Student: The target is HigB from Bacteroidota, the mRNA-cleaving toxin of the HigAB toxin-antitoxin module.

Its sequence is: MKVHLIRKETIEIFARQNAQSRIAFDAWLAVLKYADWELPGDMQLTFPGADLLGRGSCRAVFNVAGNKYRLICKYVFGEKQVHLFVCWIGTHADYDKLCHAGAQYQVSNY

The starting binder is a nanobody: QVQLVESGGGLVQPGGSLRLSCAASGRLSDSLMGNWVRQPPGKGLEWVSGIEGGRKLKTYADSVEGRFTIIRDNDKKMVYLQMTSLKTEDTAVYYCARTRGPGFELEYEGQGTQVTVSS

Where does it sit on HigB?

Tutor: It lies along a target helix carrying Ile23, Ala27, Val31 and Tyr34, and reaches the loops around Phe47 and Ala65. Both chains are numbered sequentially, without an antibody scheme. All structures and binding outcomes here are computed predictions, not measurements.

Student: Binder Leu106 rests against target Ile23. What happens to binding with the replacement Leu106Ile?

Tutor: Predicted binding increases, and this variant becomes the baseline, the best design so far, on which further replacements are made. Ile106 still meets target Ile23. Branching nearer the backbone may fit better, but the contacts don't explain the gain.

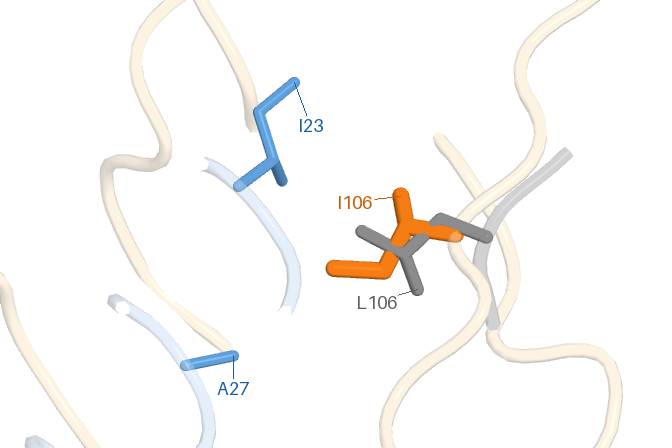
Leu106Ile, with the old side chain gray, the new one orange, and target Ile23 and Ala27 blue. Only one of the repeated predictions is pictured each time, with dashes for its possible hydrogen bonds; the text follows the consensus of the predictions, so the two can differ.

Student: Binder Gly103 makes a backbone hydrogen bond with target Ala65. How does Gly103Thr rank against the baseline?

Tutor: Below it in predicted binding, so Gly103 stays. Threonine keeps that bond, adds one to target Gly66 and touches Asn63. Binder Pro102 meets target Pro48 but loses its own Gly66 bond, and binder Glu105 leaves Ala65. The rearrangement may cost more than it returns.

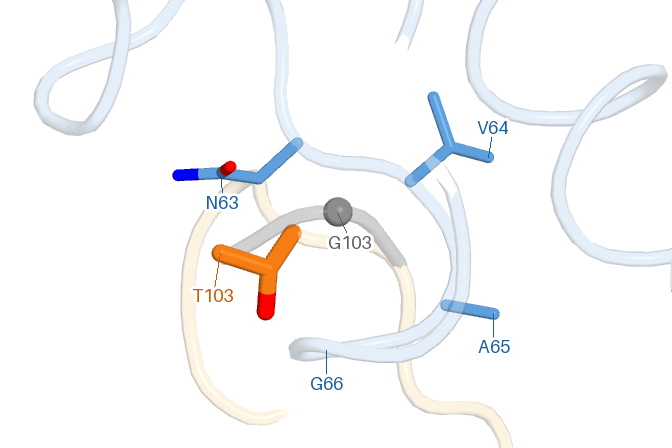
Gly103Thr beside target Asn63, Val64, Ala65 and Gly66.

Student: Binder Phe104 nestles among target Ala24, Ala27, Trp28, Val31 and Phe47, while Gly103 bonds to Ala65 and Ile106 touches Ile23. Do Gly103Met, Phe104Asp and Ile106Ala together cost anything?

Tutor: Yes, much of the predicted binding is lost, and no reliable pose emerges. Burying aspartate's charge in a hydrophobic pocket is a likely cause, though the replacements aren't separated.

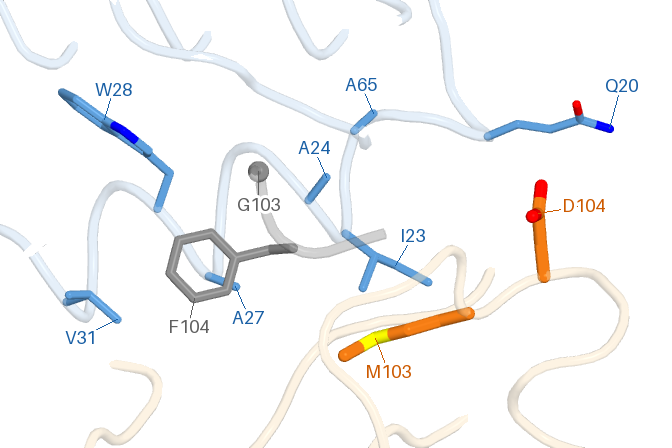
Phe104Asp and Gly103Met laid onto the baseline pose, near target Ala24, Trp28, Val31 and Ala65.

Student: Binder Thr59, in CDR2, contacts target Ala30, Val31 and Tyr34, while Pro102 and Gly103 bond to the target backbone at Gly66 and Ala65. Which way do Thr59Ser, Pro102Gln and Gly103Asn shift affinity?

Tutor: Predicted affinity drops steeply, leaving the binder's placement uncertain. Losing threonine's methyl group and proline's rigidity could loosen two patches at once.

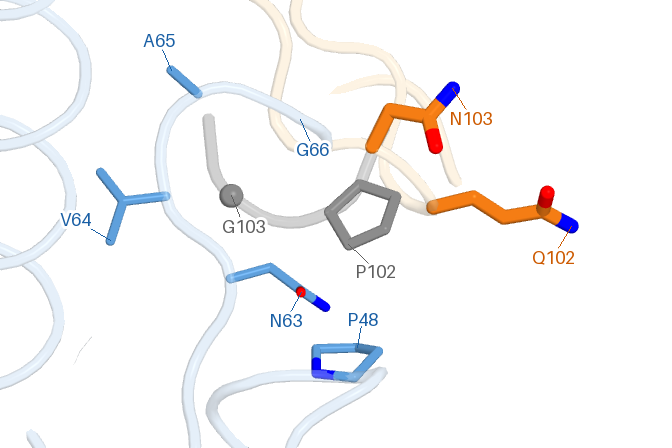
Gly103Asn and Pro102Gln laid onto the baseline pose, near target Pro48, Asn63, Ala65 and Gly66.

Student: Binder Lys58 only grazes target Tyr34, while Thr59 and Ile106 hold opposite ends of the helix. Would Lys58Glu, Thr59Pro and Ile106Ala make a poorer binder?

Tutor: Yes, a far poorer one is predicted, with no dependable pose. Proline may distort the binder's backbone, and alanine may fall short of target Ile23, but no single replacement can be blamed.

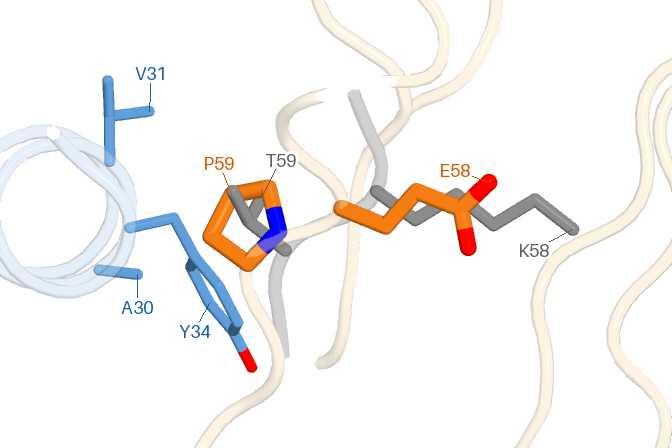
Thr59Pro and Lys58Glu laid onto the baseline pose, near target Ala30, Val31 and Tyr34.

Student: Binder Leu57 leans on target Tyr34, as Thr59 does, and Ile106 on Ile23. What happens with Leu57Phe, Thr59Arg and Ile106Ala?

Tutor: Modelled binding decreases sharply, and the contacts cannot be trusted. Arginine may be too long for threonine's place against the helix, although the other two replacements could also contribute.

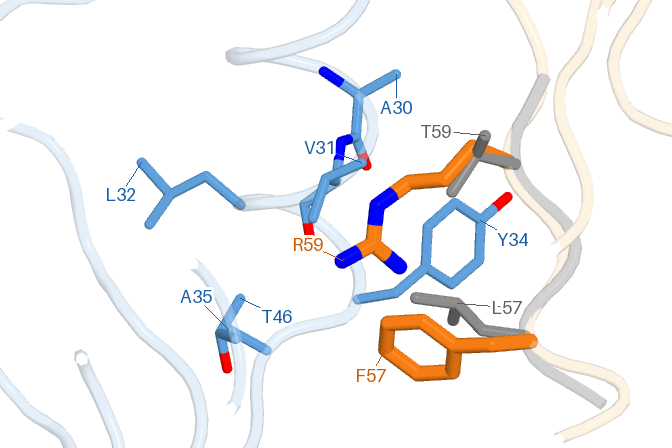
Thr59Arg and Leu57Phe laid onto the baseline pose, near target Ala30, Val31 and Tyr34.

Student: Pro102Tyr, Gly103Phe and Ile106Tyr put aromatic rings where the binder meets target Gly66, Ala65 and Ile23. Where does that variant rank?

Tutor: Far below the baseline in predicted binding, without a settled pose. Three large rings may crowd a stretch that lies close against the target.

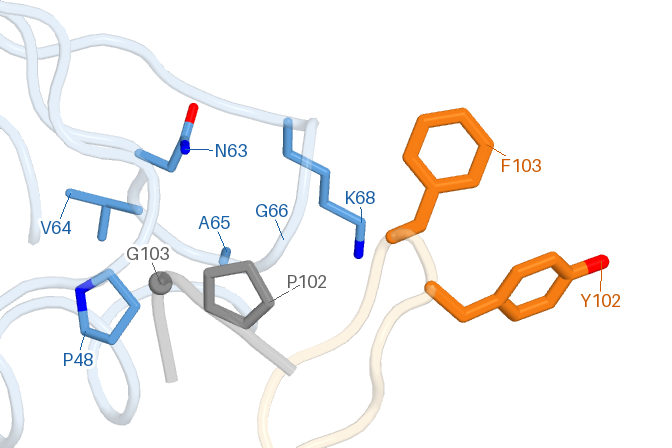
Gly103Phe and Pro102Tyr laid onto the baseline pose, near target Pro48, Asn63, Ala65 and Gly66.

Student: Binder Thr59 sits by target Val31, Phe104 in the Trp28 pocket, and Ile106 on Ile23. Is there a cost to Thr59Phe, Phe104Tyr and Ile106Ser?

Tutor: Yes, a large predicted loss, and the docking is doubtful. Extra bulk at 59 and new hydroxyls at two hydrophobic contacts are all plausible causes. The baseline still carries only Leu106Ile.

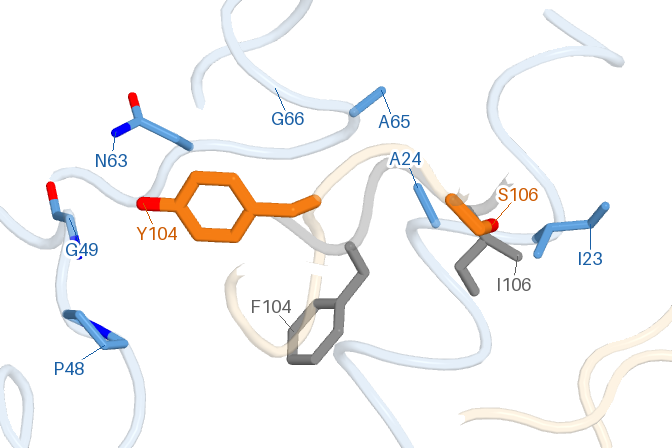
Phe104Tyr and Ile106Ser with target Ile23, Ala24, Pro48 and Ala65.

Student: Binder Glu52 and Gly54, in CDR2, have no lasting target contact, and Gly103 bonds to target Ala65. Which way do Glu52Tyr, Gly54Arg and Gly103Thr move affinity?

Tutor: Predicted affinity rises greatly, and all three enter the baseline. Tyr52 lies against target Val31 and hydrogen-bonds to the Thr46 backbone. Thr103 touches target Asn63 and bonds to the backbone of Ala65 and Gly66, while Arg54 finds no steady partner. Binder Val37, Tyr60 and Pro102 gain contacts with target Ile23, Lys33 and Pro48, respectively, though the two losses seen with Gly103Thr recur.

Since Gly103Thr alone is unfavorable, the gain seems to need the CDR2 changes. Tyr52 is the likeliest contributor, but this variant doesn't isolate it.

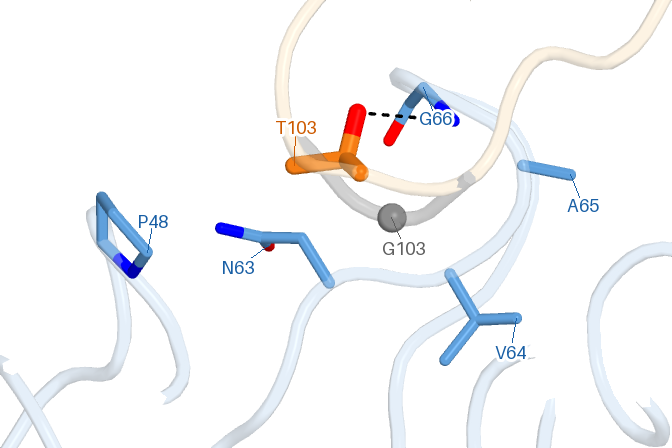
Gly103Thr with target Pro48, Asn63, Ala65 and Gly66.

Student: Binder Arg55 bonds to the backbone of target Leu45 in the starting design, but has no steady contact now. Would Arg55Gly make a poorer binder?

Tutor: Yes, a much poorer one is expected, so Arg55 stays. Glycine has no partner either, and the bonds from binder Tyr52 to target Thr46 and from Tyr60 to Lys33 disappear. Its flexibility may unsettle CDR2.

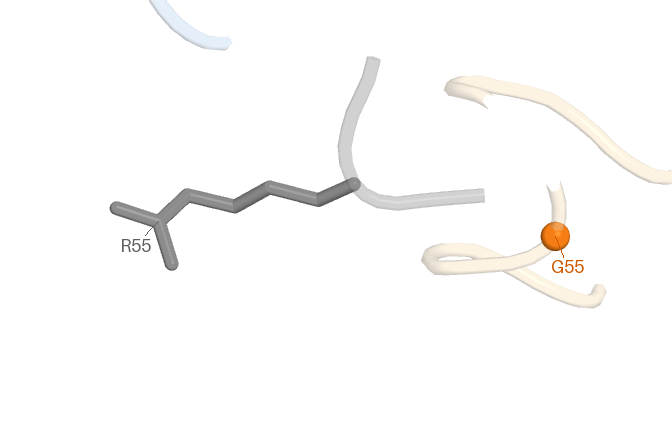
Arg55Gly, with the old binder laid onto the new pose and no target residue near enough to draw.

Student: Binder Leu57 touches target Tyr34, Pro102 touches Pro48, and Gly101 has no regular partner. What happens with Leu57Ile, Gly101Lys and Pro102Arg?

Tutor: Computed binding decreases. Ile57 keeps target Tyr34, Lys101 takes over Pro48, and Arg102 makes a backbone hydrogen bond to Asn63. Binder Phe104 and Ile106 also add contacts, but Thr59, Tyr60 and Thr103 lose theirs with target Val31, Lys33 and Asn63. Replacing a glycine and a proline may reshape this stretch and shift the binder.

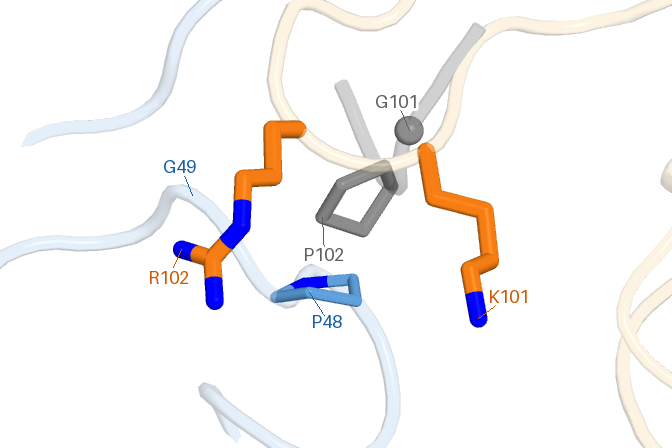
Pro102Arg and Gly101Lys near target Pro48 and Gly49, with the old binder laid onto the new pose.

Student: How does Gly101Lys rank alone, at that position with no steady contact?

Tutor: Also below the baseline in predicted binding. Lysine again reaches target Pro48, binder Phe104 bonds to Ala65, and Ile106 adds Ala24 and Ala27. Yet binder Val37, Thr59 and Tyr60 let go of target Ile23, Val31 and Lys33. The new contacts may come at the price of a poorer fit along the helix.

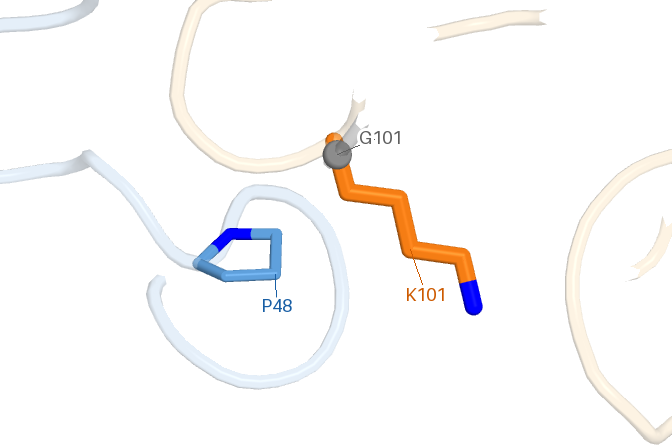
Gly101Lys near target Pro48, with the old binder laid onto the new pose.

Student: Binder Ile106 still rests on target Ile23. Does Ile106Val cost anything?

Tutor: Yes, predicted binding falls heavily, and no convincing pose remains. Valine is just one carbon smaller, which suggests this contact needs the reach that leucine and isoleucine share.

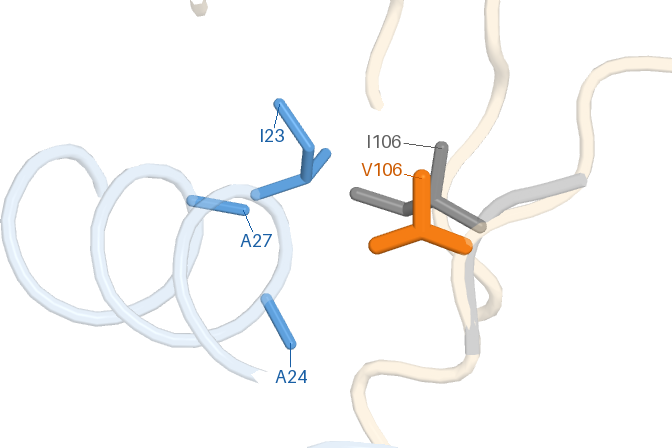
Ile106Val with target Ile23, Ala24 and Ala27.

Student: Binder Leu57 lies against target Tyr34. Which way does Leu57Trp shift affinity?

Tutor: Strongly downward, by prediction. Tryptophan holds no steady contact, and binder Glu65, Thr59 and Tyr60 lose links to target Tyr34, Val31 and Lys33, despite gains at Ala65. The ring is probably too bulky for leucine's spot.

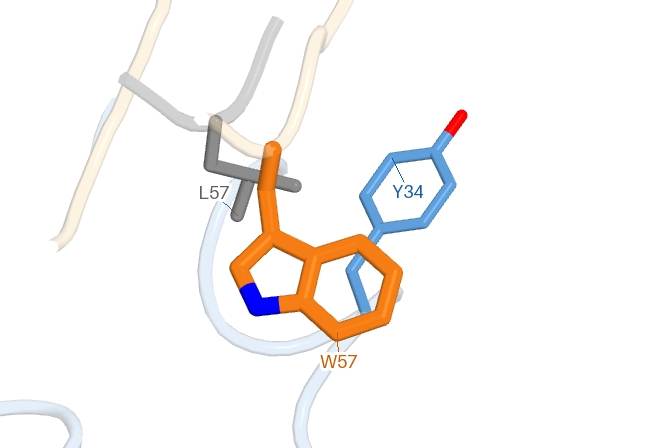
Leu57Trp beside target Tyr34.

Student: Binder Phe104 fills the pocket lined by target Trp28, Val31 and Phe47. Would Phe104Tyr alone make a poorer binder?

Tutor: Yes, far poorer in the prediction, with no reliable placement. The only addition is a hydroxyl, for which the pocket probably offers neither room nor a hydrogen-bond partner.

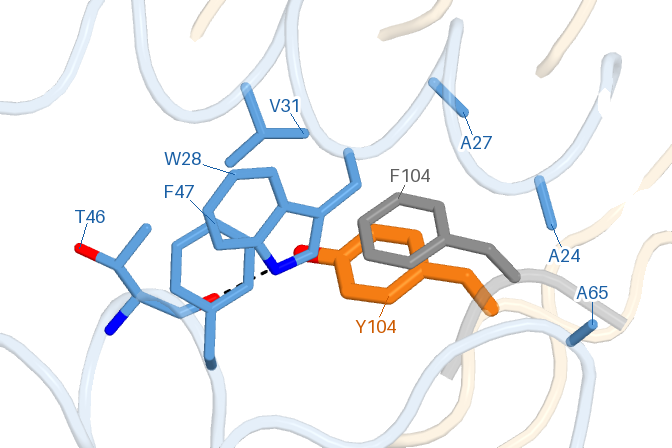
Phe104Tyr among target Ala24, Ala27, Trp28, Val31 and Phe47.

Student: Binder Tyr52 touches target Val31 and bonds to the Thr46 backbone. What happens with Tyr52Leu?

Tutor: Predicted binding decreases greatly. Leucine keeps neither contact, and binder Val37 and Tyr60 lose target Ile23 and Lys33. Hydrophobicity alone seems insufficient here, and tyrosine's length and hydroxyl may both matter.

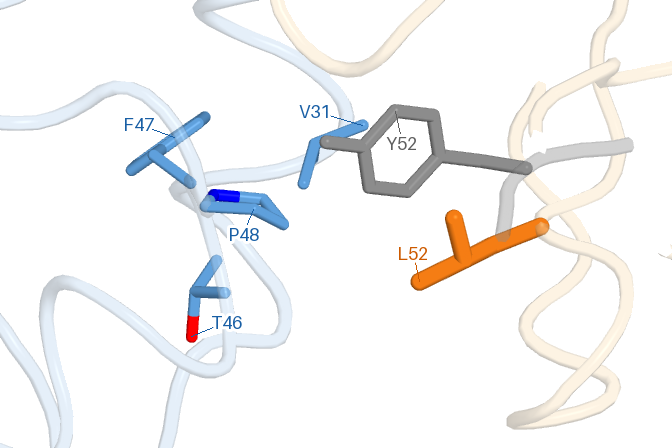
Tyr52Leu near target Val31, Thr46, Phe47 and Pro48.

Student: Which design is best overall?

Tutor: The one carrying Glu52Tyr, Gly54Arg, Gly103Thr and Leu106Ile. It is predicted to bind far better than the start, with moderate confidence in its interface.

Its sequence is: QVQLVESGGGLVQPGGSLRLSCAASGRLSDSLMGNWVRQPPGKGLEWVSGIYGRRKLKTYADSVEGRFTIIRDNDKKMVYLQMTSLKTEDTAVYYCARTRGPTFEIEYEGQGTQVTVSS

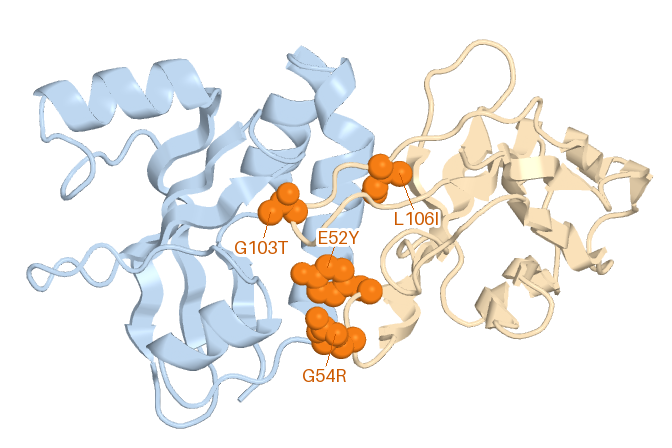
The final complex, with the target pale blue, the binder pale orange, and side chains that differ from the start as orange spheres.

Student: So what does this target want from a binder?

Tutor: The predictions favor closely fitted hydrophobic side chains along its helix: binder Phe104 in the Trp28 pocket, and Ile106 joining framework Val37, Leu45 and Trp47 around target Ile23. In CDR2 they favor Tyr52 bridging target Val31 and Thr46, with modestly sized Leu57 and Thr59 against Tyr34, although position 59 is never changed alone.

Binder Thr103 pairs with the target backbone at Ala65 and Gly66, but is favored only in the variant that also brings Tyr52 and Arg54. Acidic framework residues, never varied, supply salt bridges: binder Glu46 to target Arg22, Asp62 to Lys8 and Lys33, and Glu65 to Lys33.

The predictions argue against a shorter side chain at binder position 106, a hydroxyl at 104, tryptophan at 57 and leucine at 52. They also disfavor lysine at 101 and glycine at 55, where residues without a steady target contact may still hold the interface in shape.